# Mutating a minibinder against CheW

The target is the coupling protein CheW from Bacillota.

Target sequence: MENVNAIEDKNSESTTSVQYIVVKIGNEQYGIDIKYIDNIVRSQNITRVPKTQSYYKGVINLRGEICPIMSMRLKLGLEPDELTDKTRFIIVKVEGASIGVIVDQVKEVVTLEEEDIERISRSTNDDAAANYINAIGKKDGELISLLDIVSLIVENN

Starting binder: NNMDPEEEYEWTLGLARPFARNTLRWARERGLTSKKDMARIARLIRKLVRDPFGVDVTAEWVLSQ

Every structure here, and every gain, loss or tie, is computed rather than measured.

## Thr23Asn/Leu48Trp

Binder residues Thr23, in helix 1, and Leu48, in helix 2, only graze the target around Ala97. What do asparagine and tryptophan do in their places?

Predicted affinity is about the same, so the starting binder remains the current lead. Asn23 hydrogen-bonds to the backbone of target Ala97, and Trp48 covers the surrounding hydrophobic patch. Contacts lost by binder Leu44 and Asp51 may offset these gains.

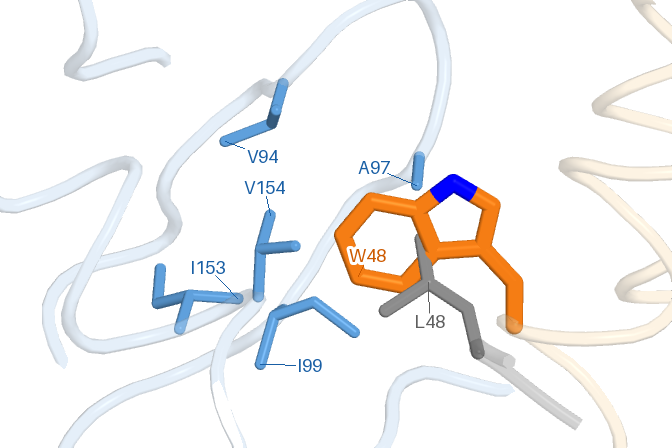
Leu48Trp, with the old side chain gray, the new one orange, and target Val94, Ala97, Ile99, Ile153 and Val154 blue. The close-ups each come from a single predicted structure, whose polar contacts are dashed; the text goes by what most predictions agree on, which may be fewer bonds.

## Phe19Lys/Phe53His

The binder's Phe19 rests on target Pro68, Ala97 and Ile99, and its Phe53 on target Val59, Ile66 and Pro68. How do lysine and histidine compare?

They are computed to be strongly unfavorable, and no reliable binding arrangement emerges. Polar side chains probably suit this greasy surface poorly.

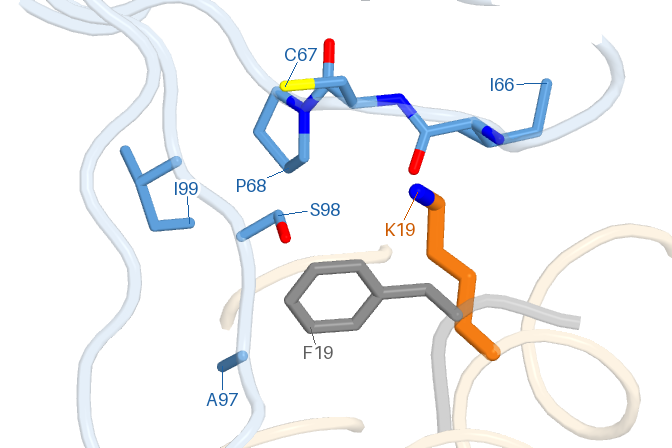
Phe19Lys overlaid on the earlier pose, beside target Pro68, Ala97 and Ile99.

## Glu8Tyr/Thr12Ile

Binder Glu8 touches CheW's Pro50 and forms a salt bridge with its Lys51, while binder Thr12 skims Val49 and Pro50 in the same target loop. What if both become more hydrophobic?

Predicted affinity is lower. Tyr8 keeps the proline contact but cannot form the salt bridge, a plausible cause.

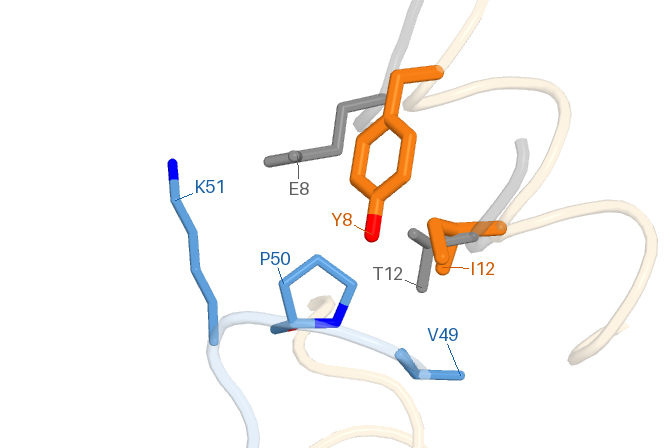
Glu8Tyr/Thr12Ile beside target Val49, Pro50 and Lys51.

## Trp26Tyr/Ile41Met

Binder Trp26 lies against target Glu95 and Gly96, and binder Ile41 just reaches that glutamate. How do tyrosine and methionine fare?

The pair is computed to be favorable and becomes the current lead. Tyr26 adds a contact with target Lys93, and binder Thr23 settles against Gly96, while Met41 remains peripheral. A closer fit along this loop may explain the gain.

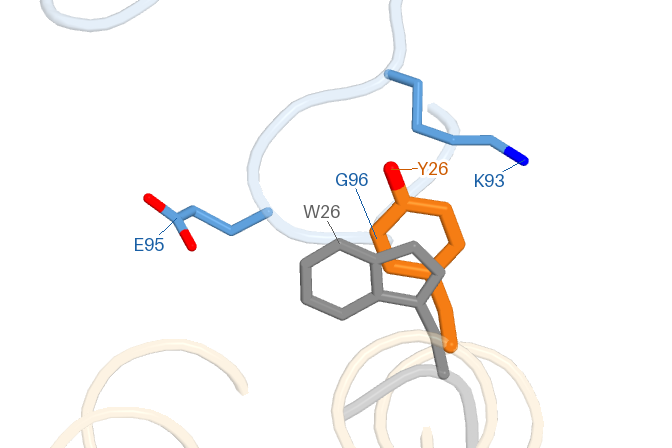
Trp26Tyr beside target Lys93, Glu95 and Gly96.

## Phe19Tyr/Asp51Glu

Binder Phe19 sits on the hydrophobic strands, while binder Asp51 touches target Gln53 and Tyr56, sharing a backbone hydrogen bond with Gln53. Do conservative mutations matter here?

Predicted affinity hardly moves, and neither is kept. Tyr19 trades target Ala97 and Ile99 for a hydrogen bond to the backbone of Ser98, perhaps an even exchange. Glu51 preserves the aspartate's contacts.

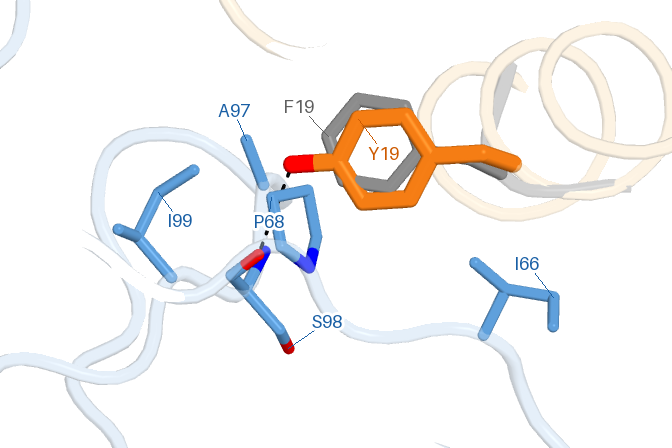
Phe19Tyr beside target Pro68, Ala97, Ser98 and Ile99.

## Asn22Ser/Leu44Pro

Binder Asn22 brushes target Glu65, and binder Leu44 leans on target Glu95 and Val154. What follows from serine and proline?

This candidate is computed to be unfavorable. Ser22 hydrogen-bonds to the backbone of target Gly96, but Pro44 makes no lasting contact, and binder Arg40 loses its salt bridge to Glu95. Proline, lacking a backbone NH, likely disturbs helix 2.

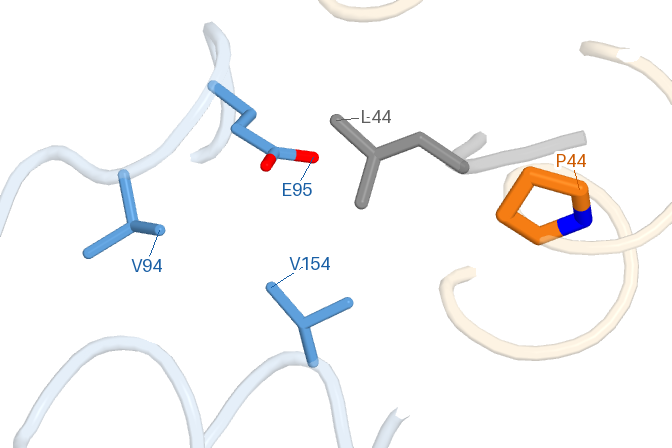
Leu44Pro beside target Val94, Glu95 and Val154.

## Thr23Asp/Leu48Asn

Binder Thr23 sits against target Gly96 and Ala97, while binder Leu48 lightly touches target Ala97 and Ile153. What does greater polarity do?

Predicted affinity is far lower, and the binder cannot be placed with confidence. Burying a charge and an amide near this largely nonpolar patch is probably costly.

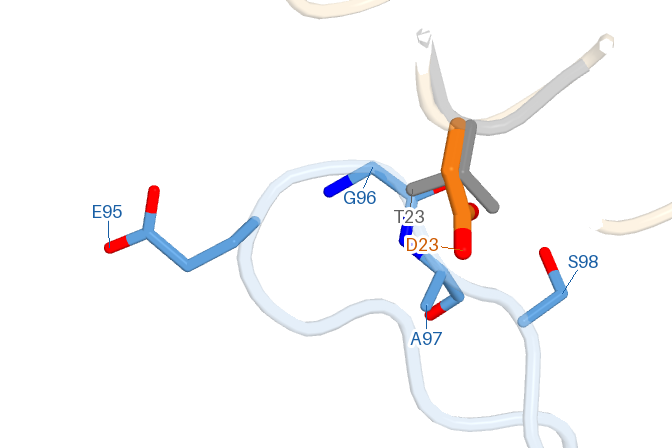
Thr23Asp overlaid on the earlier pose, beside target Glu95 through Ser98.

## Lys47Asn/Arg50Val

Binder Lys47 lies along target Val154 and Glu155, with binder Arg50 grazing target Asn156. What happens when both become neutral?

The change is computed to be very unfavorable, leaving no dependable model of the complex. Losing positive charge near CheW's acidic tail may contribute, as may the weaker helix preference of both replacements.

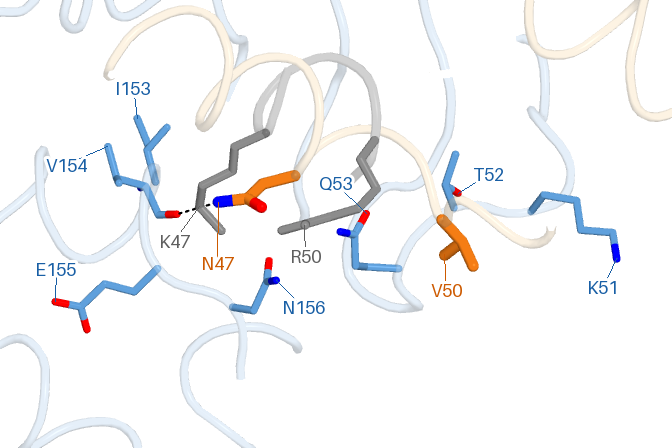
Lys47Asn/Arg50Val with target Lys51 through Gln53 and Ile153 through Asn156.

## Thr12Met/Tyr26Trp/Arg40Asn/Met41Arg

Three of these binder residues meet target Glu95: Tyr26 by packing, Arg40 by a salt bridge and Met41 only faintly. The fourth, Thr12, skims target Val49 and Pro50. What comes of mutating all four?

Predicted affinity is higher, making this the current lead. Arg41 takes over the salt bridge and also hydrogen-bonds to the glutamate's backbone, while Asn40 makes no stable contact. Met12 rests on target Pro50, and Trp26 gives up target Lys93. The relocated arginine is an appealing explanation, though its effect is not isolated.

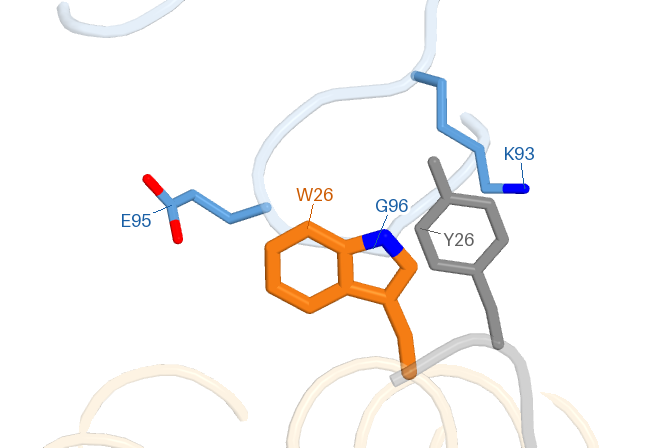
Tyr26Trp beside target Lys93, Glu95 and Gly96.

## Trp11Phe/Asp51Asn

Binder Trp11 covers target Thr47 and Val49, and binder Asp51 holds its backbone bond to target Gln53. How do a smaller ring and a neutral amide perform?

Together they give much lower predicted affinity. Phe11 shifts to target Pro50, and Asn51 gains a hydrogen bond to target Glu155 but loses the backbone bond. Both changes may loosen the hold on the loop carrying Gln53.

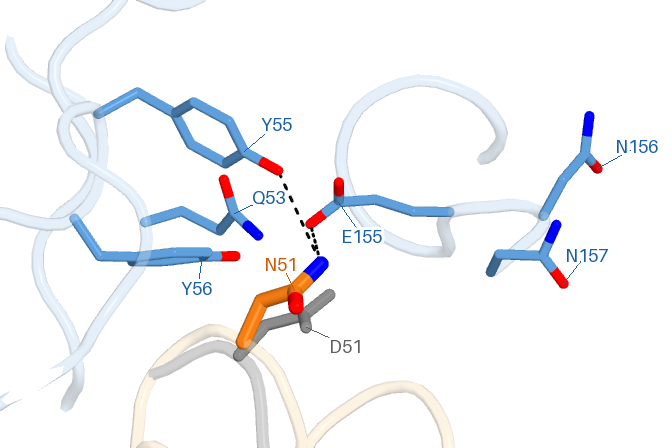
Asp51Asn beside target Gln53, Tyr56 and Glu155.

## Glu8Ala/Arg41Phe/Arg50Lys/Gly54Ser

In the binder, Glu8 touches target Pro50, Arg41 pairs with target Glu95, Arg50 has no regular partner, and Gly54 skirts target Pro50 through Thr52. How does the interface respond to replacing them?

The set is computed to be highly unfavorable, and the binding geometry is uncertain. Phenylalanine cannot reproduce arginine's polar bonds, and serine may strain the binder's loop, but the effects cannot be separated.

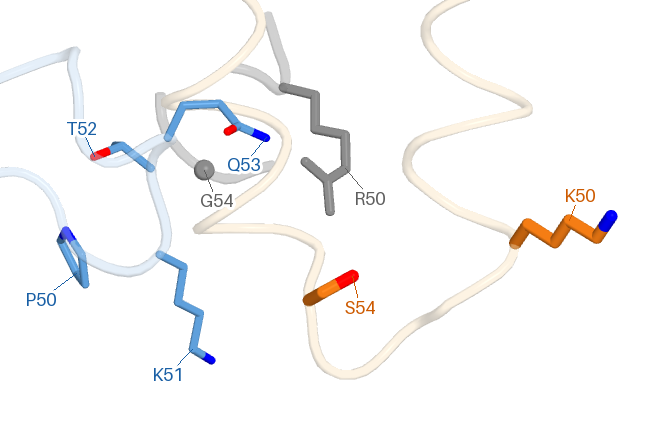
Gly54Ser and Arg50Lys overlaid on the earlier pose, beside target Pro50 through Gln53.

## Trp26Tyr/Phe53Trp

Binder Trp26 contacts target Glu95 and Gly96, while binder Phe53 contacts target Val59 and Pro68. What if one aromatic shrinks and the other grows?

Predicted affinity is far lower. Both rings keep their partners, but binder Trp11 loses target Thr47 and binder Arg41 loses its bond to the Glu95 backbone. Since Tyr26 appeared in an earlier lead, the bulk of Trp53 is the likelier cause.

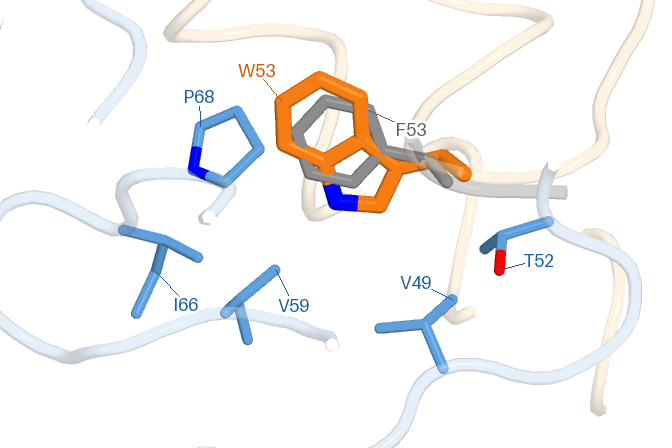
Phe53Trp beside target Val59, Ile66 and Pro68.

## Glu8Met/Leu15Phe/Lys47His/Leu48Pro

On binder helix 1, Glu8 meets target Pro50 and Leu15 meets target Ile66. On helix 2, Lys47 hydrogen-bonds to the backbone of target Ile153, a residue Leu48 grazes. What does mutating both helices bring?

This combination is computed to be strongly unfavorable, with no trustworthy pose to inspect. Proline may again distort helix 2, although any of the four could contribute.

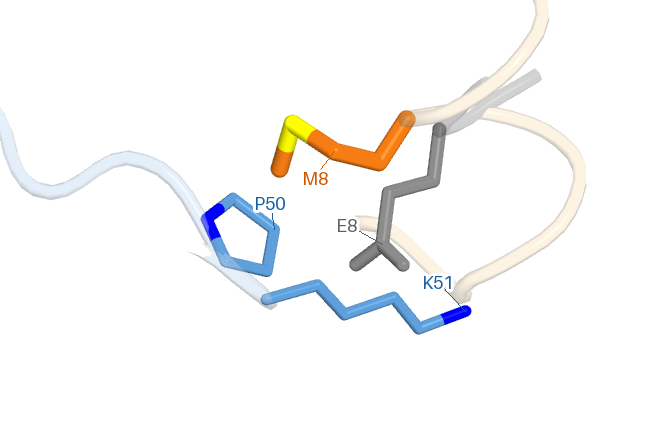
Glu8Met overlaid on the earlier pose, beside target Pro50 and Lys51.

## Met12Ser/Pro52Ala

Binder Met12 rests on target Pro50, and binder Pro52 on target Tyr56 and Pro68. What do smaller residues do?

Predicted affinity is higher, and this candidate becomes the current lead. Ala52 keeps both partners, Ser12 only skims the target, and binder Trp11 gains contact with Pro50. Alanine may suit helix 2 better, or serine may leave room for the tryptophan.

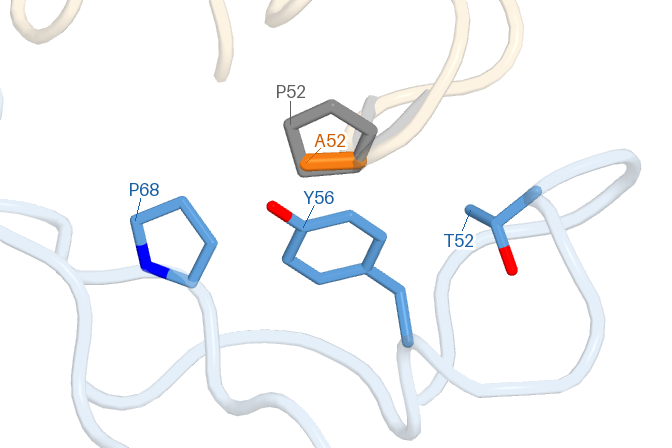
Pro52Ala beside target Thr52, Tyr56 and Pro68.

## Leu15Lys/Leu44Lys

Binder Leu15 now only brushes target Val49, Val59 and Ile66, while binder Leu44 contacts target Glu95 and Val154. How do two lysines compare?

The computed effect is roughly neutral, so the current lead stands. Lys44 forms a salt bridge with Glu95 as binder Arg41 loses its own, suggesting that one interaction simply replaces another. Lys15 stays marginal.

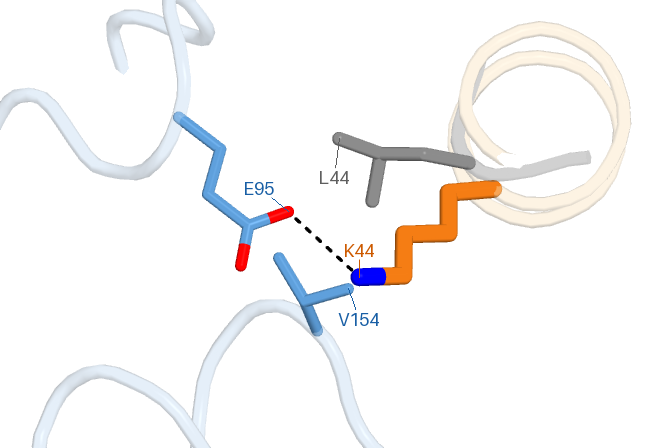
Leu44Lys beside target Glu95 and Val154.

## Asn22Ser/Thr23Val

Binder Asn22 sits just within reach of target Glu65, and binder Thr23 against target Gly96 and Ala97. Do serine and valine make a difference?

Predicted affinity is essentially unchanged, and neither is carried forward. Val23, similar in shape to threonine, keeps the same contacts. Ser22 hydrogen-bonds to Glu65; the contacts do not explain why no gain follows.

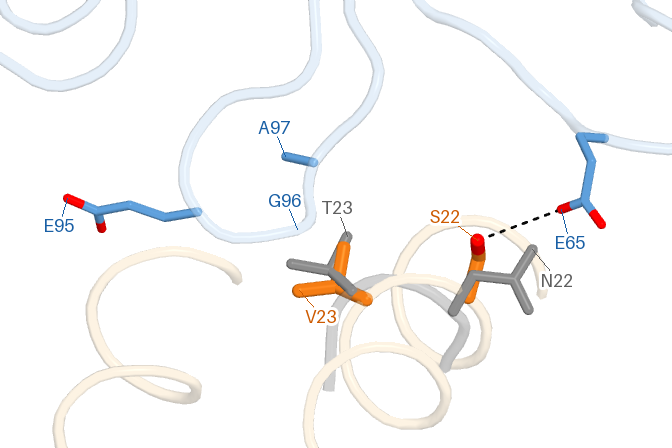
Asn22Ser/Thr23Val beside target Glu65, Gly96 and Ala97.

## Thr12Ser/Arg40Asn/Ile41Arg/Pro52Ala in the complex

The best design overall is the Met12Ser/Pro52Ala candidate. It carries these four net mutations, and its predicted affinity is far higher than the starting binder's, with a confidently modelled interface.

Final binder: NNMDPEEEYEWSLGLARPFARNTLRWARERGLTSKKDMANRARLIRKLVRDAFGVDVTAEWVLSQ

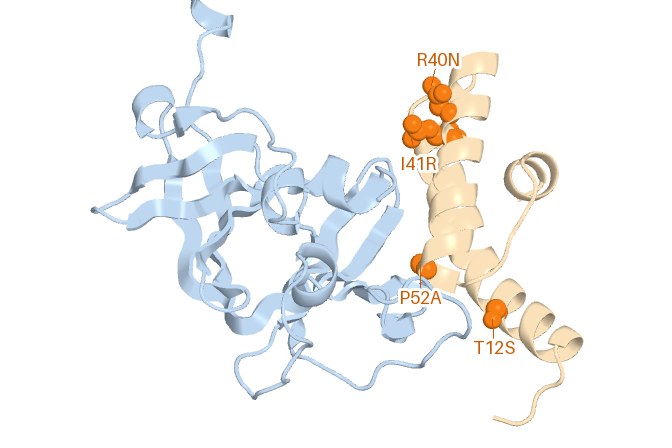
The final complex, with CheW pale blue, the binder pale orange and side chains that differ from the start as orange spheres.

## What CheW wants from a binder

The predictions favor a hydrophobic center, with binder Phe19 and Phe53 on the strands around target Pro68 and a small Ala52 against target Tyr56. On the flanks, they favor binder Trp11 near target Thr47 and Pro50, and an aromatic at binder position 26 over target Glu95 and Gly96.

The favored polar contacts pair binder Glu8 with target Lys51, binder Arg41 with target Glu95, and binder Lys47 with the target's tail. Either acidic residue at binder position 51 preserves the backbone bond to target Gln53.

The predictions argue against proline at binder positions 44 and 48, lysine at 19, histidine or tryptophan at 53, Asp23 combined with Asn48, and removing the charges at 8, 41 and 47. Because mutations always came in groups, each of these preferences is an inference.